The target is a bacterial UPF0175 family protein.

Target sequence: MTMTEVSISVPQMMAEYTVSNDEKSNLIRNAMILFPYIQNDTISHGKAAQILGIHKMDLIALYSNLGLPYLDQTSDELESDVAVLKELRRKAV

Starting antibody Fv, each chain numbered sequentially: VH: QVQLVQSGAEVKKPGSSVKVSCKASGYTFRDYYYHWVRQAPGQGLEWMGEISPGYRYIDYNQRFKGRVTITADESTSTAYMELSSLRSEDTAVYYCARSYGKGKYYFDIWGQGTLVTVSS VL: DIVMTQTPLSLSVTPGQPASISCRSSQSLVLASGKTYLHWYLQKPGQSPQLLIYEVSNRASGVPDRFSGSGSGTDFTLKISRVEAEDVGVYYCMQNYWDHYTFGQGTKLEIK

Modelled complex:
Amino acid sequence: MTMTEVSISVPQMMAEYTVSNDEKSNLIRNAMILFPYIQNDTISHGKAAQILGIHKMDLIALYSNLGLPYLDQTSDELESDVAVLKELRRKAV
Amino acid sequence: QVQLVQSGAEVKKPGSSVKVSCKASGYTFRDYYYHWVRQAPGQGLEWMGEISPGYRYIDYNQRFKGRVTITADESTSTAYMELSSLRSEDTAVYYCARSYGKGKYYFDIWGQGTLVTVSS
Amino acid sequence: DIVMTQTPLSLSVTPGQPASISCRSSQSLVLASGKTYLHWYLQKPGQSPQLLIYEVSNRASGVPDRFSGSGSGTDFTLKISRVEAEDVGVYYCMQNYWDHYTFGQGTKLEIK
Repeated sequence: MTMTEVSISVPQMMAEYTVSNDEKSNLIRNAMILFPYIQNDTISHGKAAQILGIHKMDLIALYSNLGLPYLDQTSDELESDVAVLKELRRKAV
Repeated sequence: QVQLVQSGAEVKKPGSSVKVSCKASGYTFRDYYYHWVRQAPGQGLEWMGEISPGYRYIDYNQRFKGRVTITADESTSTAYMELSSLRSEDTAVYYCARSYGKGKYYFDIWGQGTLVTVSS
Repeated sequence: DIVMTQTPLSLSVTPGQPASISCRSSQSLVLASGKTYLHWYLQKPGQSPQLLIYEVSNRASGVPDRFSGSGSGTDFTLKISRVEAEDVGVYYCMQNYWDHYTFGQGTKLEIK
């Protein structure tokens, strides 16, 4: 699999959390980068898996193990999930 | 006993719809993917799509997208395939098959098949 | 879609003689992990398909050791060392590598 480098702007405090020597962590990071494109139907699960060099069903299992929302949810469902997460963070303070 | 049992043969007119059921028994239904594969008389096998009840994931072969709907009912351990706007070319045996949800993605168990005949 | 091409499409074999079926994919079926998502199914007359070989070379439960699979990349082979009467049927290779899964055209094996 051919690798390339790209530059992205991130919050300065995020910089120490973007580099990993661990192949598993790199796979998870790259899968998370692709996740919004799957949710907005820009790419399929199969296309995302092809880009990552893994099987489609392994990618689906990876997202499920991370506890990500229902894969075919709508924009309204996503907004509701985000609201729930914000409420949980507020209560933890 | 691990098995997939499909609904019986159907005779349909062009333009109508058919819904085939595939009931699983002997194992945990939601841990598997369910695939639909059809075989026209004297022809080979054609994958139509898949569903994972556990992951809530559905995908279709683009050749059938818009006419095929795949669903599952966990309470009855049953997968369904509905094909709409039937044509004579849709005359085929329709099979369901399962694959495990983790690491073993080959189709290990098949249903007995359901003959759907589309004729005027 | 990945095109799966089987040769020959028909075989007539004397009992006790070997048989060989070729399957070629239009692109590599190997992931970075080294796993290859190429499988073989047998459909006996009047029956549903049944799994014969999974992931190139692994025999499914209950499959006699006269069946073997081999190959890599795009070229795969199913071999039967000594054909028996119960081996008649149509053999399909199948890939489930990317988005949409495809079967070869099938190879009909008959006893001569």

All structures and binding effects described here are computed predictions, not measurements.

The first candidate, heavy-chain Y33W in CDR-H1, is a better predicted binder than the start. The tyrosine rests against target M57, whereas the tryptophan reaches both M57 and I60 on the same helix. Its larger ring probably covers this hydrophobic patch more fully, although light-chain Y101 loses its own contact with target M57. This becomes the working design.

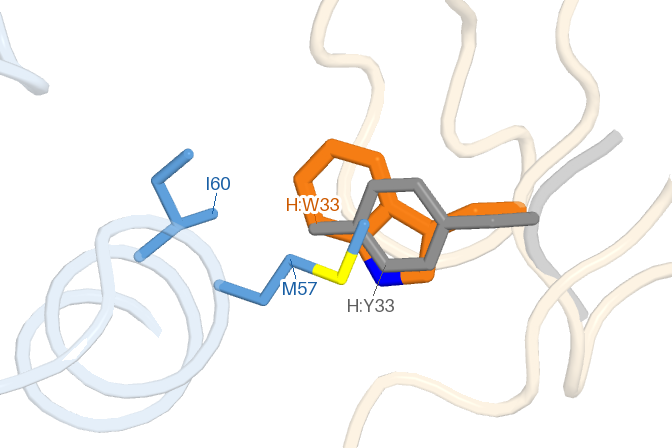
Heavy-chain Y33W beside target M57 and I60, with the old side chain gray, the new one orange and target residues blue. The close-ups each come from a single predicted structure, whose polar contacts are dashed; only those that persist from model to model count as bonds in the text.

Heavy-chain R56Y/Y57L, in CDR-H2, is far less likely to bind, by the model. In the working design, both original residues touch target Y70, and Y57 also lies against target H45, K56 and I60. The candidate cannot be placed reliably on the target. Losing that broad aromatic surface is a plausible cause, but the two mutations cannot be separated.

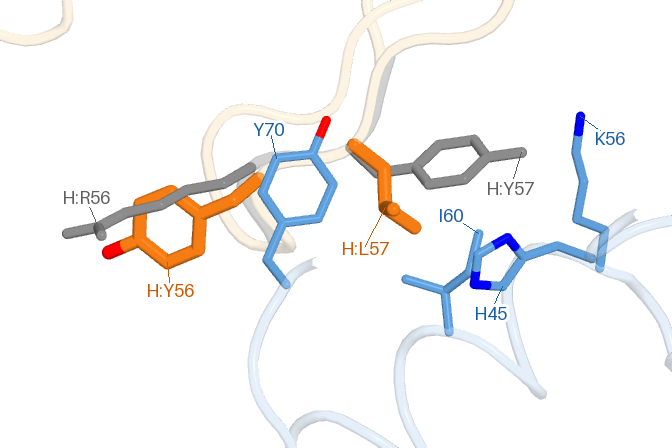
Heavy-chain R56Y/Y57L laid onto the working design's pose, with target H45, K56, I60 and Y70.

Light-chain A32S, in CDR-L1, leaves predicted binding about the same. Serine keeps alanine's contact with target M1 and adds a backbone-to-backbone hydrogen bond to it. A bond to a presumably mobile chain end may be worth little, and alanine stays.

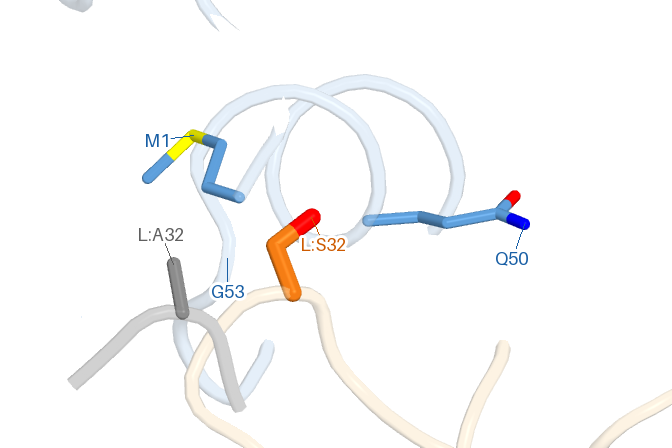
Light-chain A32S with target M1, Q50 and G53.

Next door, light-chain S33T gives a comparable predicted binder. Serine and threonine both merely graze target G53, so the added methyl group seems to have little to bury itself against. The mutation is not kept.

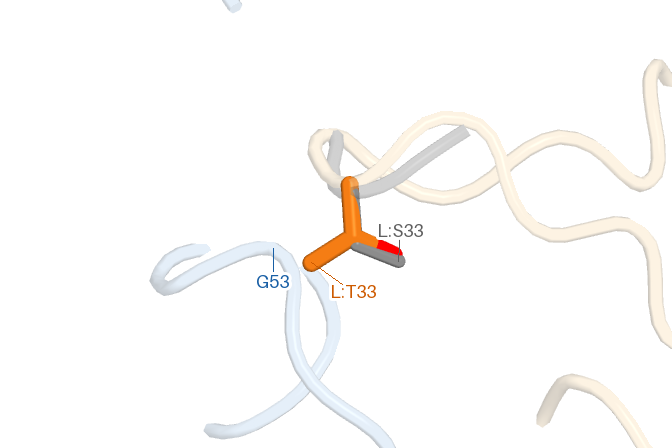
Light-chain S33T near target G53.

With heavy-chain D59R/Y105T, the antibody is a poorer predicted binder. D59 in CDR-H2 forms a salt bridge with target K56, while arginine only brushes target S44 and K56 and brings a like charge toward the lysine. In CDR-H3, threonine keeps Y105's contacts with target H55 and M57 but loses the packing and hydrogen bond to D58. Either loss could matter, and a new backbone hydrogen bond from heavy-chain G103 to target D58 apparently fails to compensate.

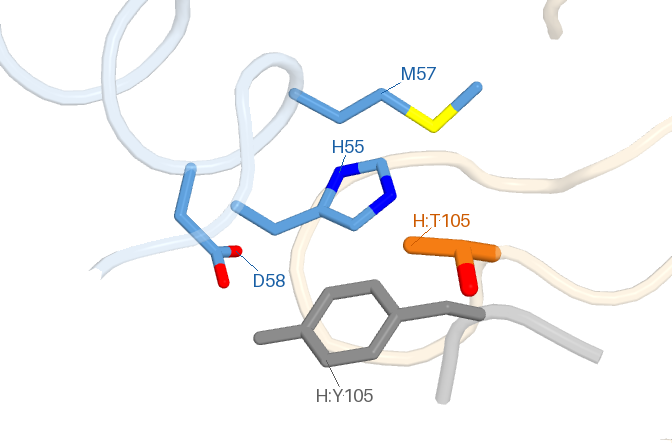
Heavy-chain Y105T with target H55, M57 and D58.

Heavy-chain R56G is about as likely to bind as the working design, by the model. Removing the side chain nearly abolishes this position's contact with target Y70, which suggests that the contact contributes little. The working design is unchanged.

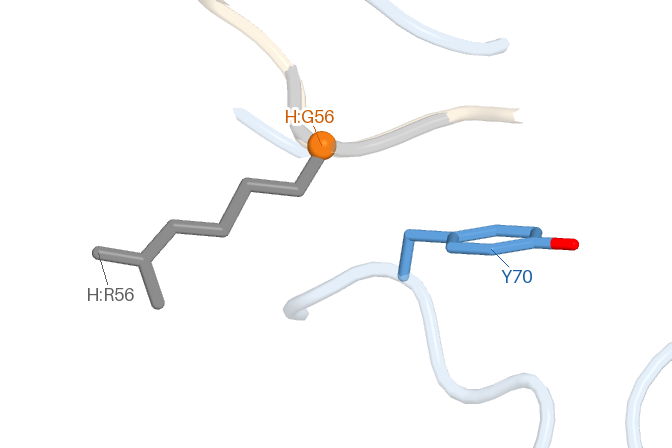
Heavy-chain R56G beside target Y70.

Predicted binding also holds steady with heavy-chain I58M. The backbone of this CDR-H2 isoleucine hydrogen-bonds to target Y70, whereas methionine makes no lasting contact with the target. That bond appears dispensable, but with nothing gained, isoleucine remains.

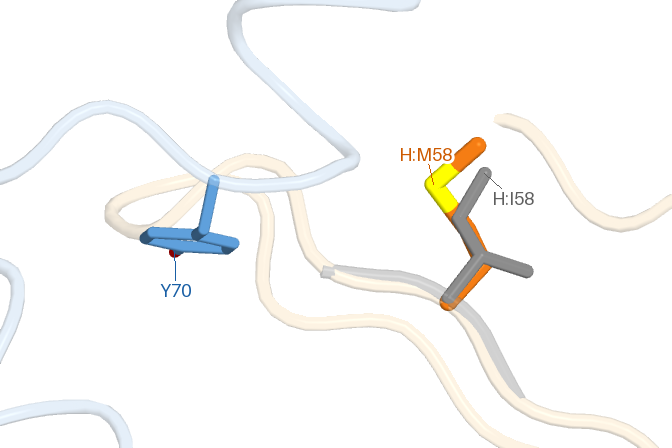
Heavy-chain I58M near target Y70.

Light-chain N96S/W98G, in CDR-L3, makes a poorer predicted binder. Position 96 keeps its hydrogen bond to target H55, as a bond made through the backbone can. Glycine gives up the tryptophan's packing against target Q50, and light-chain A32 parts from target M1. Lost packing or a looser loop may be responsible, though neither mutation is tested alone.

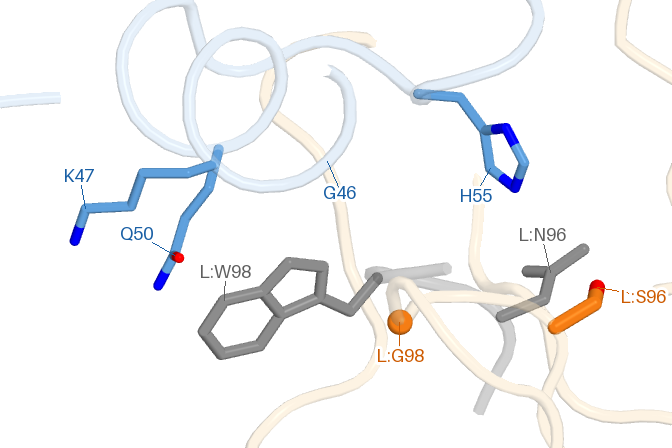
Light-chain N96S/W98G with target G46, K47, Q50 and H55.

By the model, heavy-chain E50Y/K102L is much less likely to bind. E50 in CDR-H2 forms a salt bridge with target K56, while K102 in CDR-H3 only skims target D58. No dependable binding arrangement emerges, so the new contacts are unknown. Replacing the lysine's charge partner with a bulky neutral ring is the likelier cause, but K102L may contribute.

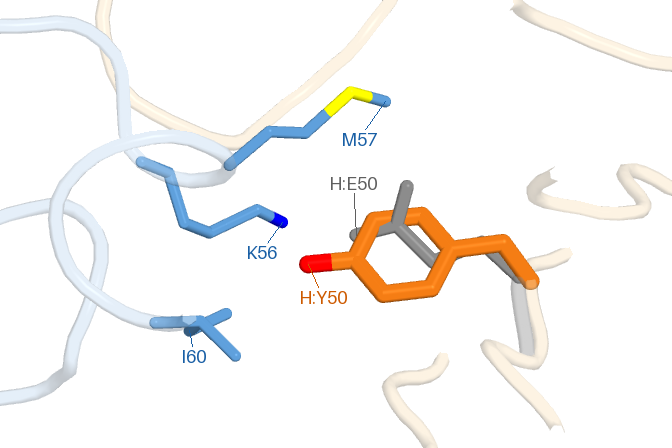
Heavy-chain E50Y laid onto the working design's pose, with target K56, M57 and I60.

Heavy-chain E50D yields a poorer predicted binder. Aspartate retains the salt bridge with target K56, so the contacts alone do not explain the result. Being one methylene shorter, it may meet the lysine with less favorable geometry.

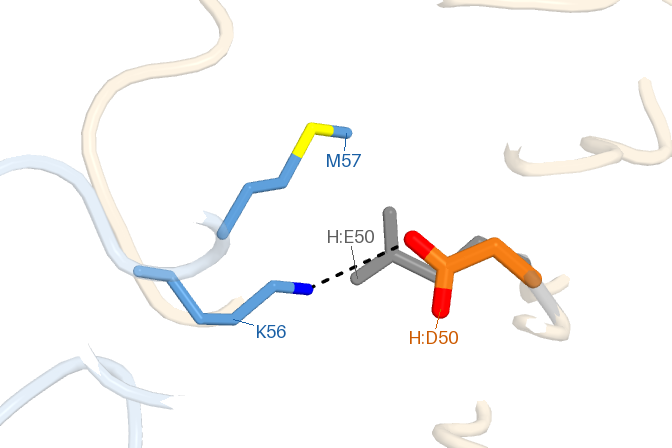
Heavy-chain E50D with target K56 and M57.

Heavy-chain R56M makes no appreciable difference to predicted binding and is not carried forward. Methionine lies against target L71 instead of Y70. Since arginine, glycine and methionine fare alike, this position seems tolerant, which shifts suspicion toward Y57L in the earlier pair without clearing R56Y.

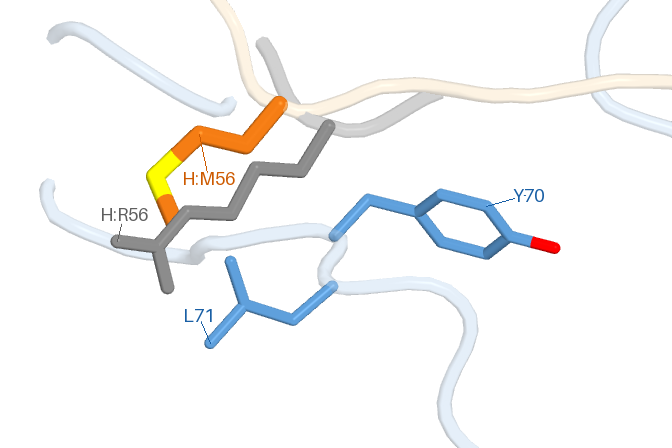
Heavy-chain R56M with target Y70 and L71.

The heavy-chain pair W33L/E50Q is less likely to bind, by the model. Leucine touches target M57 but no longer reaches I60, and glutamine offers target K56 a hydrogen bond in place of a salt bridge. Heavy-chain Y55 and Y57 gain contact with target M57, yet this seems not to offset the smaller side chain, the missing charge, or both.

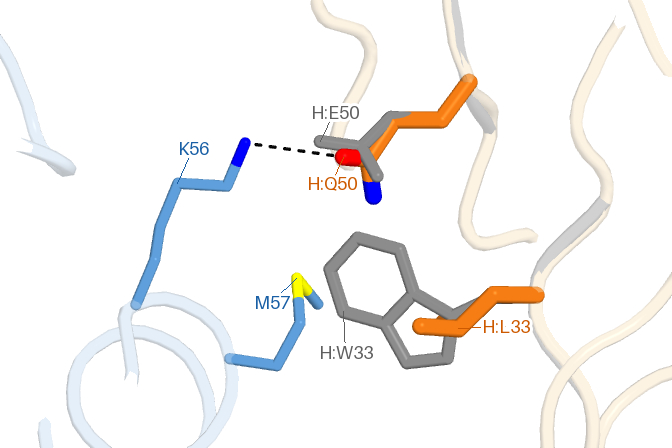
Heavy-chain W33L/E50Q with target K56 and M57, the old binder laid onto the new pose.

Combining heavy-chain Y105W with light-chain N96T produces a far poorer predicted binder. Both original residues meet target H55, and Y105 also rests against target M57 and hydrogen-bonds to D58. The candidate's placement is too uncertain to read contacts from. Tryptophan may be too bulky and lacks the hydroxyl, while the branched threonine could distort the backbone that bonds to H55.

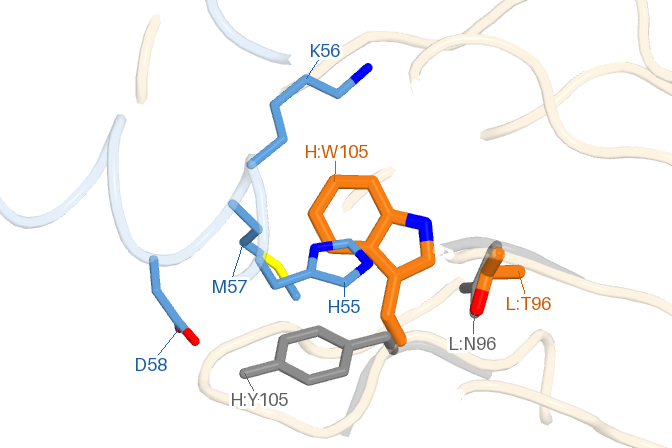
Heavy-chain Y105W and light-chain N96T with target H55, K56, M57 and D58.

Heavy-chain G54E, in CDR-H2, is more likely to bind, by the model, and joins W33 in the working design. Neither glycine nor glutamate holds a contact with the target. Light-chain D99 gains a backbone hydrogen bond to target K56, but that also occurs in candidates that bring no improvement, so the contacts leave the gain unexplained. Replacing glycine might steady the loop, or the negative charge might act at a distance.

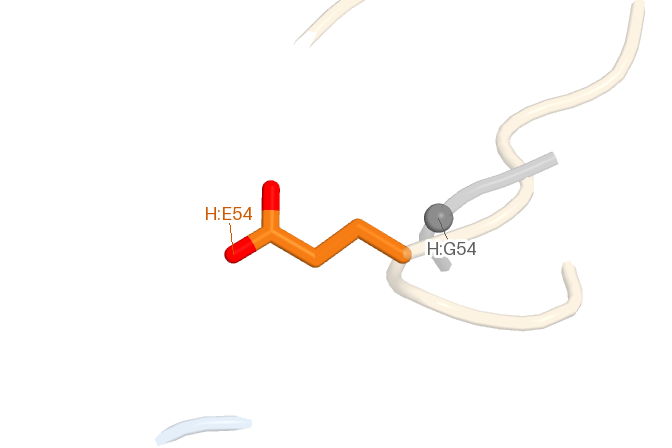
Heavy-chain G54E, with no target residue close enough to be drawn.

Light-chain Y37M/W98G gives a better predicted binder, and both mutations are carried forward. Methionine in CDR-L1 keeps the tyrosine's contact with target H55. W98 lies against target K47 and Q50, whereas glycine scarcely reaches Q50. Meanwhile, light-chain L31 gains contact with target H55, and light-chain A32 leaves target M1 to settle against G53 with a backbone-to-backbone hydrogen bond. The smaller side chains may let CDR-L1 sit closer to this target loop. Because W98G also belongs to a poorer candidate, its own effect is unresolved.

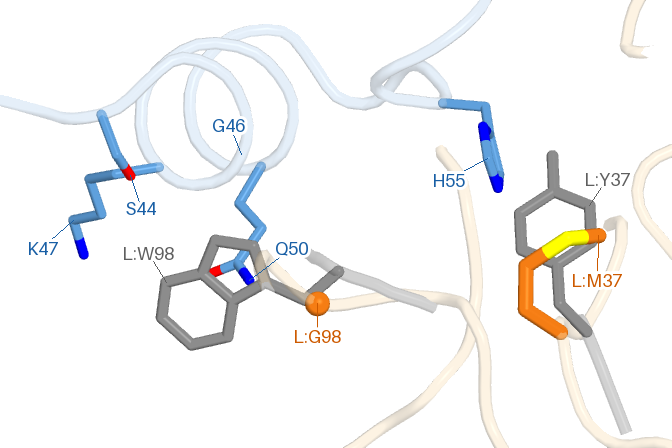
Light-chain Y37M/W98G with target S44, G46, K47, Q50 and H55.

Heavy-chain W33M is a poorer predicted binder than this working design. Methionine keeps the contact with target M57 but loses I60. The antibody also shifts on the target, and light-chain D99 loses its hydrogen bond to the backbone of target G46. Tyrosine, leucine and methionine at position 33 all miss I60, supporting the inference that tryptophan helps by spanning both hydrophobic residues.

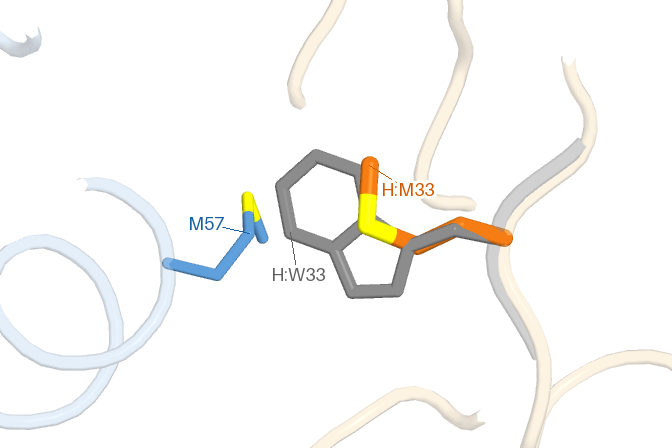
Heavy-chain W33M with target M57, the old binder laid onto the new pose.

The best design of the series carries heavy-chain Y33W/G54E and light-chain Y37M/W98G. It is a far better predicted binder than the start, and its interface is modelled with moderate confidence.

Final sequence: VH: QVQLVQSGAEVKKPGSSVKVSCKASGYTFRDYWYHWVRQAPGQGLEWMGEISPEYRYIDYNQRFKGRVTITADESTSTAYMELSSLRSEDTAVYYCARSYGKGKYYFDIWGQGTLVTVSS VL: DIVMTQTPLSLSVTPGQPASISCRSSQSLVLASGKTMLHWYLQKPGQSPQLLIYEVSNRASGVPDRFSGSGSGTDFTLKISRVEAEDVGVYYCMQNYGDHYTFGQGTKLEIK

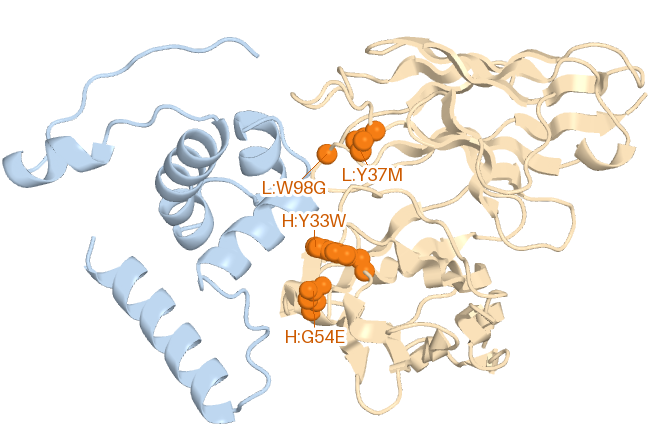
The whole final complex, with the target pale blue, the binder pale orange and side chains that differ from the start as orange spheres.

The predictions favor a binder built around the target's stretch from H55 to I60. Target K56 calls for acidic partners at heavy-chain 50 and 59, with glutamate preferred over aspartate at 50. The adjoining helix suits aromatic side chains: heavy-chain W33 across target M57 and I60, heavy-chain Y55 and Y57 around I60, and heavy-chain Y105 against target H55 and M57 with a hydrogen bond to D58. Support for the tyrosines and D59 comes only from contacts or paired mutations.

On the light chain, the favored arrangement puts nonpolar L31 and M37 against target H55, with M37 accompanied by glycine at 98. Light-chain A32, N96 and D99 supply backbone hydrogen bonds to target G53, H55 and K56, respectively. Glutamate is favored over glycine at heavy-chain 54 despite making no steady contact, while heavy-chain 56 and 58 and light-chain 32 and 33 tolerate the single mutations tried. The predictions argue against shortening, neutralizing or reversing the acids near target K56, shrinking heavy-chain W33, and disturbing heavy-chain Y57 or Y105.